# Editing a nanobody against a Trifolium SKP1-like protein

The target is an SKP1-like protein from Trifolium, or possibly one domain of it. Its site is a mostly helical surface where leucine, isoleucine and aromatic side chains lie among a few polar ones.

Target sequence: MSERFADITKTISVDDVDTISVHKMNSKMLEMVLEYCKNVKHNSGLMTDVELKDWIAQFLDVDPKTLLDLLTSACYMKVDSLMKLTWSKIDGMIKGKTPEEISEIFGAADN

Starting nanobody (VHH) sequence: EVQLVESGGGLVQAGGSLRLSCVASGILTGFGPFAWYRQPPGNERDWVATIFGDYTDYADSVKGRFTVSRDNAKNTLYLQMNSLEPEDTATYYCWDFFRNIWGQGTLVTVSS

Structure prediction before any mutation:
């Protein structure tokens, strides 16, 4: 299985998320994934569970289109914890909604 | 271009089972999310189940009765529906979240 993550690890140190280079993602999404990894790795054990949950909630407090791009990027890079957190937020936004309502929320890539 | 086609709907008695299929015309790629929705007669579409990689989640009304799965070799998503109730009567749709592509639907009628 050819891994997009394997391509990334050829350009980064596994122990140094601050220097991650991602050739297959736009720079905004790269910055967001790096921010997640840095804060989760660096702050693990330095934050209470409540503080970490609050940080994650604020980190994911972005517009729906950005959530989609972030989910796509997390899946692409196989960052499982980010993928699950991002999907959990998206799932909460779409539960109980019609297809038309969901299209309105994640909008209009059309034109 | 990916197209989704549902099949396997039909008439079934309450307590019965059906297995729905959703076949992608292109390659069914990635982890998902892929979802099943249903539209009861005269109502809006309701979420039923989602599959995302190995993660699955279900609406409370179908938990324990429905199971979503996929077979990537066949480009197919499945919805196994057990212990069907008249309230499950609906047109069932599959949905590719990232591409925002819906299938045409397959009708399930559950008689009492």
């Amino acid at each position: 299985m050819s891994e997009r993550f394997a391509d990334i690890t050829k350009t980064i140190s596994v122990d140094d998320v601050d220097t991650i280079s991602v050739h297959k993602m736009n720079s905004k999404m790269l910055e967001m994934v790096l921010e997640y990894c840095k804060n989760v790795k660096h702050n693990s054990g330095l934050m209470t569970d409540v503080e970490l949950k609050d940080w994650i909630a604020q980190f994911l407090d972005v517009d729906p289109k950005t959530l989609l791009d972030l989910l796509t990027s997390a899946c692409y890079m196989k960052v499982d914890s980010l993928m699950k957190l991002t999907w959990s937020k998206i799932d909460g936004m779409i539960k109980g909604k019609t297809p038309e309502e969901i299209s309105e929320i994640f909008g209009a890539a059309d034109n | 271009e990916v197209q989704l086609v549902e099949s396997g709907g039909g008439l079934v008695q309450a307590g019965g089972s059906l297995r729905l299929s959703c076949v992608a015309s292109g390659i069914l790629t990635g982890f998902g999310p892929f979802a099943w929705y249903r539209q009861p007669p005269g109502n809006e579409r309701d979420w039923v189940a989602t599959i995302f990689g190995d993660y699955t989640d279900y609406a409370d009304s179908v938990k324990g009765r429905f199971t979503v799965s996929r077979d990537n070799a066949k480009n197919t998503l499945y919805l196994q529906m057990n212990s069907l109730e008249p309230e499950d009567t609906a047109t069932y749709y599959c949905w590719d979240f990232f591409r925002n592509i819906w299938g045409q639907g397959t009708l399930v009628t559950v008689s009492s």

All structures here are predicted, and the effect of each edit is inferred from computation rather than measured. Numbering is sequential along each chain and follows no antibody scheme.

At the start, the binder's CDR2 loop rests Phe52 on target Leu71, Cys75, Met83 and Trp87. Its CDR3 loop sets Phe97 against target Leu68, Leu71, Ile90 and Phe106. Each mutant is built on, and compared with, the best design so far.

1. Q: What happens when three aromatic rings leave the binder through F52I+W95N+F98M?

A: The rank is about the same, and the starting design stays. Binder Ile52 keeps target Leu71 and Trp87 but loses Cys75 and Met83. In CDR3, Asn95 has no steady partner, and Met98 moves to target Leu68. The pose shifts, bringing binder Phe31 onto target Cys75 and Tyr76, which may offset the lost packing.

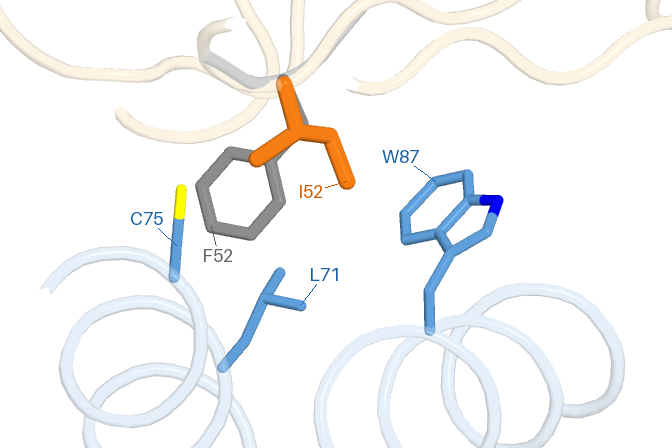
F52I beside target Leu71, Cys75 and Trp87, with the old binder laid onto the new pose (old side chain gray, new orange, target residues blue). Dashes in these pictures mark polar contacts in a single prediction; the text goes by what most predictions agree on, which may be fewer bonds.

2. Q: How does T50I+F98I+N100S fare?

A: It ranks worse and is dropped. Binder Thr50 had touched target Trp87, Phe98 had lain against target Leu71 and Thr72, and Asn100 had hydrogen-bonded to target Ser103. The mutant has no reliable pose, so contacts cannot show which edit matters.

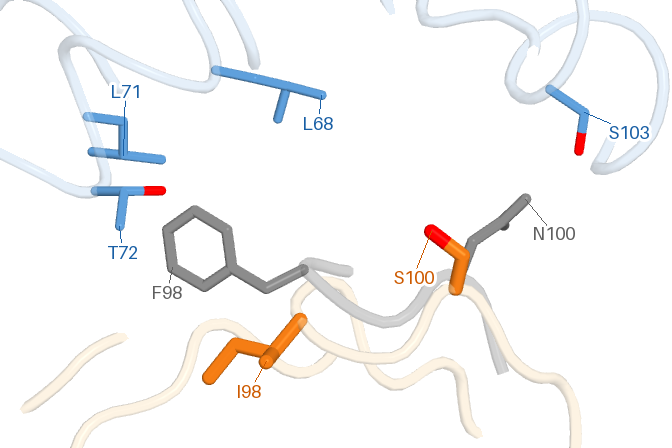
F98I+N100S laid onto the earlier pose, near target Leu68, Leu71, Thr72 and Ser103.

3. Q: What does F52L do alone in CDR2?

A: Predicted binding hardly changes, so Phe52 stays. In a shifted pose, the leucine holds target Met83 and Trp87 while releasing Leu71 and Cys75. The full reach of the ring appears dispensable.

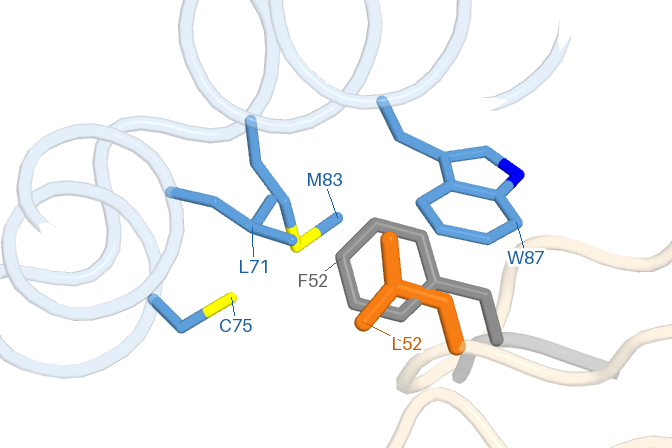
F52L among target Leu71, Cys75, Met83 and Trp87.

4. Q: And N100A, a single edit in CDR3?

A: The modelled interface improves greatly, making this the best design so far. The hydrogen bond from binder Asn100 to target Ser103 gives way to an alanine packed against target Phe106. The binder shifts, its Phe31 gaining target Cys75 and Tyr76 while its Pro33 and Tyr55 leave target Trp87. A methyl group plausibly suits the aromatic neighbor better than a polar amide, which is costly to strip of water.

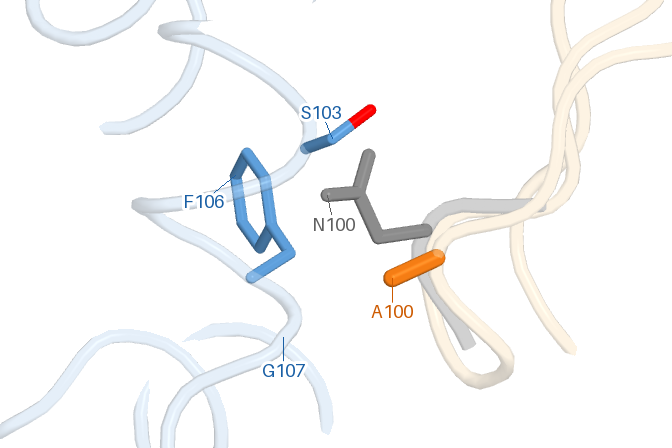
N100A near target Ser103, Phe106 and Gly107, with the old binder laid onto the new pose.

5. Q: With Ala100 in place, what follows from L28F+F31H+A100V?

A: The mutant ranks far worse and is discarded. In CDR1, Leu28 had no steady contact, whereas Phe31 covered target Thr72, Cys75 and Tyr76. A more polar histidine might suit that patch less, or valine might crowd target Phe106, but the pose is too uncertain to tell.

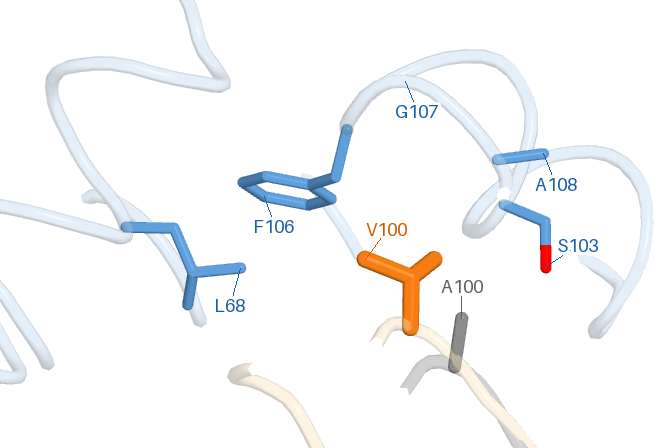
A100V with target Leu68, Ser103, Phe106, Gly107 and Ala108.

6. Q: Where does F52A+Y55F+W95F leave the design?

A: It ranks better, and all three edits are carried forward. Binder Ala52 touches only target Leu71, while Phe55 spreads over target Met83, Lys84 and Trp87, where tyrosine met only Met83. Binder Phe95 retains target Ile102 and Phe106, and binder Asp54 gains a salt bridge to target Lys78. Less bulk at 52 may let CDR2 settle differently, though no single edit can take the credit.

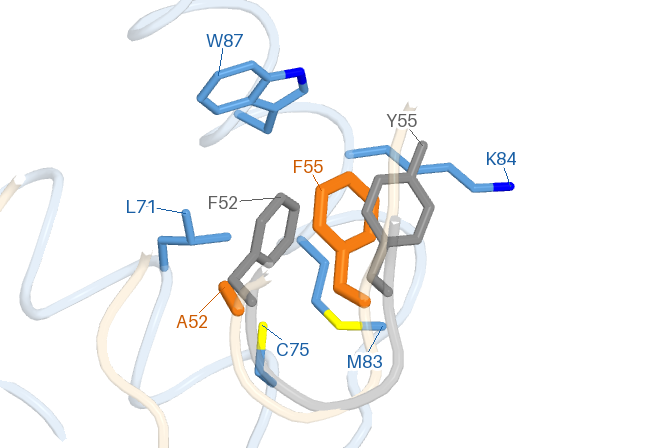
F52A+Y55F beside target Leu71, Cys75, Met83, Lys84 and Trp87.

7. Q: What comes of trading a CDR3 ring for an amide with F98Q?

A: The modelled interface holds level, and the edit is not kept. Binder Phe98 lay against target Leu68 and Asp69; glutamine instead makes a backbone hydrogen bond with target Lys65. This partly charged stretch seems to accept either kind of residue.

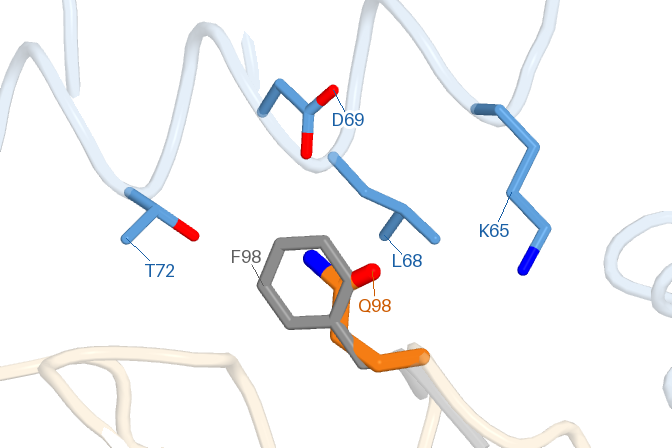
F98Q near target Lys65, Leu68, Asp69 and Thr72.

8. Q: How does the interface respond to P33E+F55M+D57N?

A: It deteriorates sharply in the model, and the edits are dropped. Binder Pro33 had touched target Leu71, and binder Phe55 and Asp57 had both met target Trp87, the aspartate with a hydrogen bond. No dependable pose emerges. A charge beside leucine is one possible cause, and loss of the ring at 55 is another.

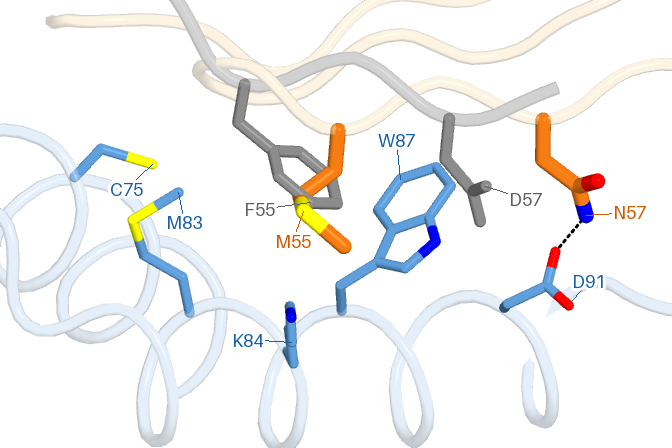
F55M+D57N with target Cys75, Met83, Lys84, Trp87 and Asp91.

9. Q: What if A52F+F55Y+A100N restores three starting residues?

A: This is predicted to weaken binding greatly and is not adopted. Binder Phe52 regains its broad packing, but Tyr55 lacks target Met83 and Asn100 lacks target Phe106. The salt bridge to target Lys78 also goes, as does the hydrogen bond from binder Trp102 to the backbone of target Pro99. Mutant 4 makes asparagine a likely contributor.

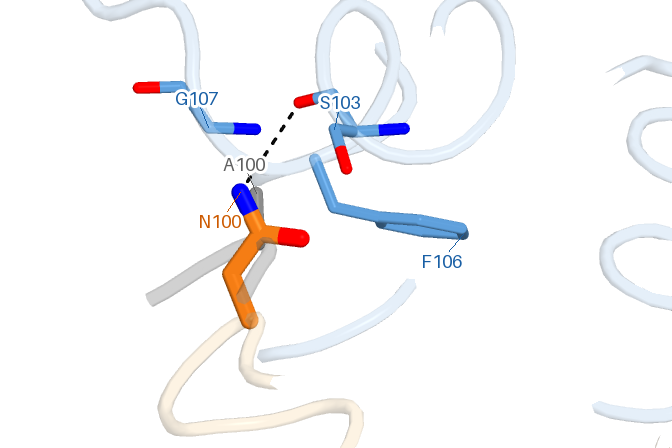
A100N beside target Ser103, Phe106 and Gly107.

10. Q: What is the effect of the aliphatic set A52V+F95L+F98I?

A: The rank falls a long way, so the best design so far stands. Binder Ala52 had met target Leu71, Phe95 had met target Ile102 and Phe106, and Phe98 had met target Leu68 and Asp69. The mutant cannot be placed reliably. Since 52 and 98 have tolerated other edits, suspicion leans toward Leu95.

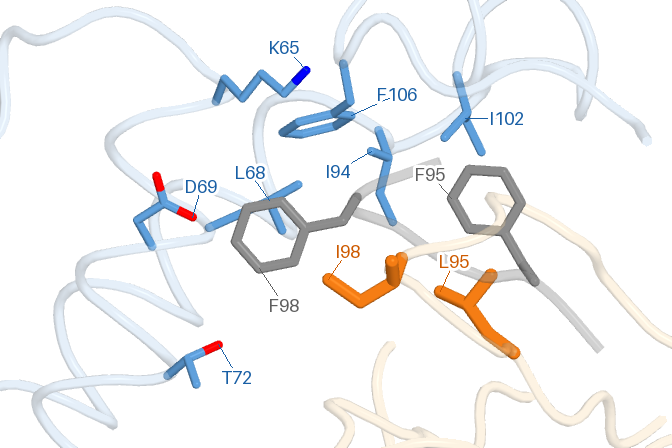
F95L+F98I with target residues including Leu68, Asp69, Ile102 and Phe106.

11. Q: How does G32R+F95L+A100V compare?

A: It ranks worse and is set aside. Binder Arg32 only grazes target Thr72, as glycine did. Binder Leu95 loses target Phe106 and just brushes Ile102, suggesting that it lacks the ring's reach. Binder Val100 still meets target Ser103 and Phe106, but its backbone hydrogen bond disappears, along with those from binder Trp102 to target Pro99 and Ser103.

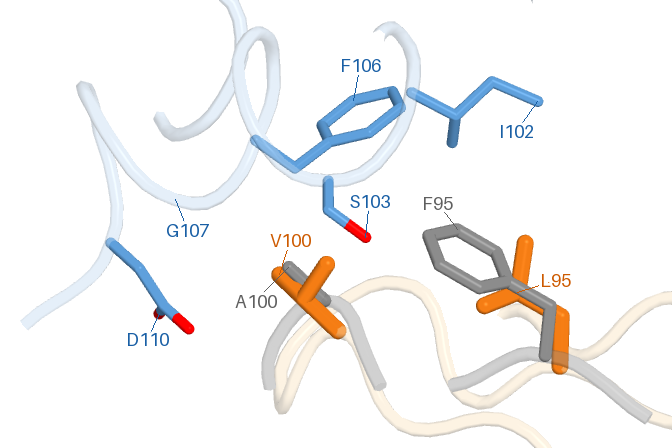
F95L+A100V near target Ile102, Ser103, Phe106, Gly107 and Asp110.

12. Q: What about one edit in each CDR, F31T+G53L+F97I?

A: The modelled interface deteriorates badly, and nothing is kept. Binder Phe31 had covered target Cys75 and Tyr76, with binder Gly53 skimming that cysteine, and Phe97 had spanned target Leu68, Trp87, Ile94 and Phe106. Smaller residues at 31 and 97 may leave gaps and leucine may crowd 53, although no trustworthy pose confirms this.

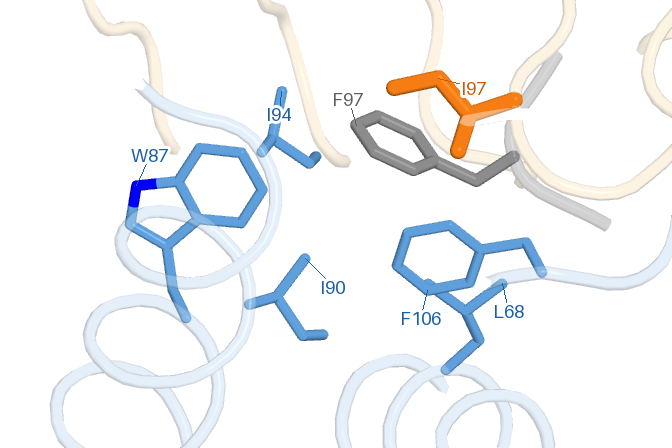
F97I among target Leu68, Trp87, Ile90, Ile94 and Phe106.

13. Q: What does F31I+F97D+F98L do to predicted binding?

A: Binding is expected to be much weaker, and the mutant is dropped. Three contacting rings are gone, and the pose is unresolved. Aspartate at binder position 97 would bring a charge into a hydrophobic pocket, a plausible penalty that cannot be separated from the other edits.

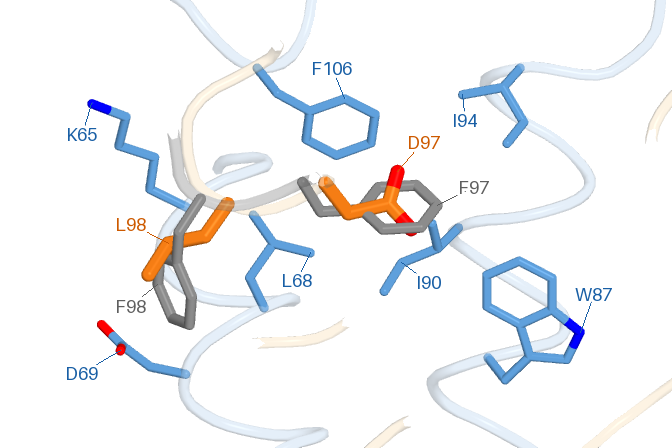
F97D+F98L laid onto the earlier pose, with target residues including Leu68, Trp87, Ile94 and Phe106.

14. Q: Where does A52I+F97M+A100Y rank?

A: Far lower, so it is left behind. With no credible pose, any reason is tentative. Flexible methionine may fill the pocket of binder Phe97 less well, and tyrosine may be too large where binder Ala100 nestled against target Ser103 and Phe106.

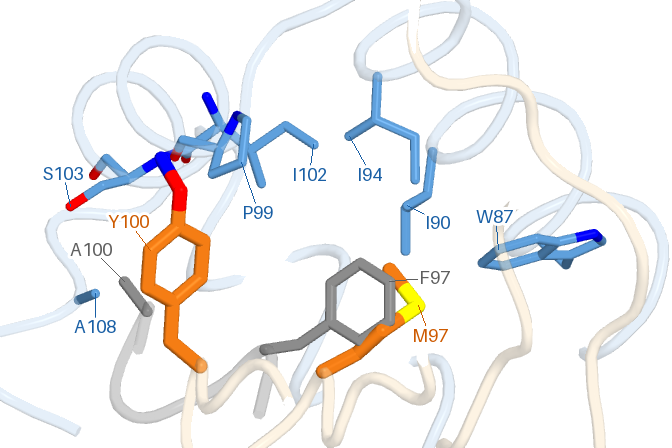
F97M+A100Y with target residues including Trp87, Ile94, Ile102 and Ser103.

15. Q: What results from adding polar groups through A52Y+F55Q+F98Y?

A: The rank is essentially unchanged, and the best design so far remains. Binder Tyr52 extends from target Leu71 to Cys75, Met83 and Trp87, while Gln55 keeps only target Met83. Binder Tyr98 adds hydrogen bonds to target Asp69, Thr72 and the Leu68 backbone. Gains and losses may cancel, or the new bonds may merely replace bonds to water.

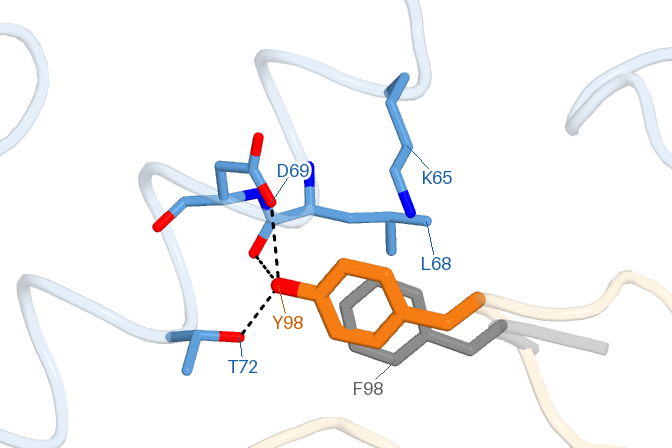
F98Y beside target Lys65, Leu68, Asp69 and Thr72.

16. Q: How does P33V+D57E+F98Q turn out?

A: It is predicted to strengthen binding and becomes the best design so far. Binder Val33 reaches target Leu68 as well as Leu71, a natural match for a hydrophobic side chain. Binder Glu57 rests on target Trp87 without the former hydrogen bond, and Gln98 makes only glancing contacts. F98Q alone was neutral, which points toward 33, 57 or the combination.

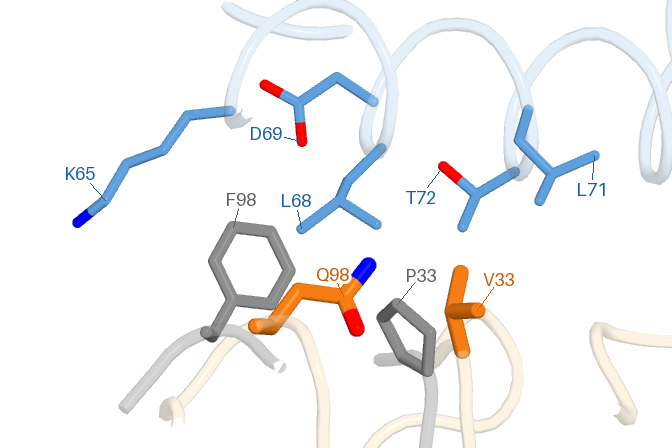
P33V+F98Q near target Lys65, Leu68, Asp69, Leu71 and Thr72.

17. Q: What happens with G30D+G32S+F34L, all in CDR1?

A: The mutant ranks about the same and is not carried forward. Binder Gly32 had only brushed target Thr72, and none of the new residues holds a steady target contact, which probably explains the indifference.

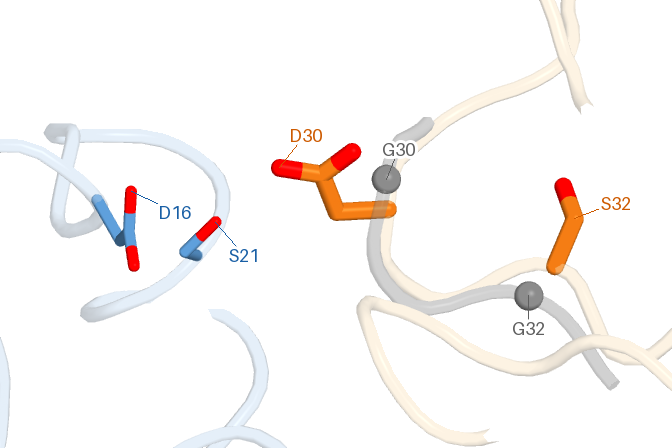
G30D+G32S with target Asp16 and Ser21.

The best design overall is mutant 16, which carries P33V+F52A+Y55F+D57E+W95F+F98Q+N100A. It ranks far better than the start, and its interface is confidently predicted.

Final sequence: EVQLVESGGGLVQAGGSLRLSCVASGILTGFGVFAWYRQPPGNERDWVATIAGDFTEYADSVKGRFTVSRDNAKNTLYLQMNSLEPEDTATYYCFDFQRAIWGQGTLVTVSS

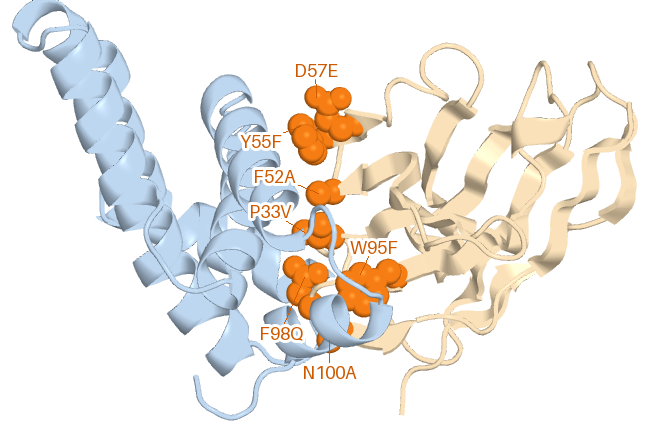
The whole final complex, with the target pale blue, the binder pale orange and side chains that differ from the start as orange spheres.

So what does this target want from a binder? The predictions favor hydrophobic packing with carefully matched sizes. The clearest preference is alanine at binder position 100, against target Ser103 and Phe106. Four binder rings carry much of the remaining interface: Phe97 among target Leu68, Trp87, Ile94 and Phe106; Phe95 on target Ile102; Phe55 across target Met83, Lys84 and Trp87; and Phe31 on target Thr72 and Tyr76. Their support comes from contacts and combined edits.

The favored design also sets binder Val33 on the target's Leu68 and Leu71, pairs binder Asp54 with target Lys78, and holds framework Trp102 against target Pro99, Ile102 and Ser103. Binder positions 52 and 98 accept varied side chains.

The predictions disfavor asparagine at binder position 100 and, less certainly, other residues larger than alanine there, leucine at 95, a charge at 33 or 97, and replacing phenylalanine at 31 or 97. On this surface, they appear to reward a close nonpolar fit more than extra hydrogen bonds.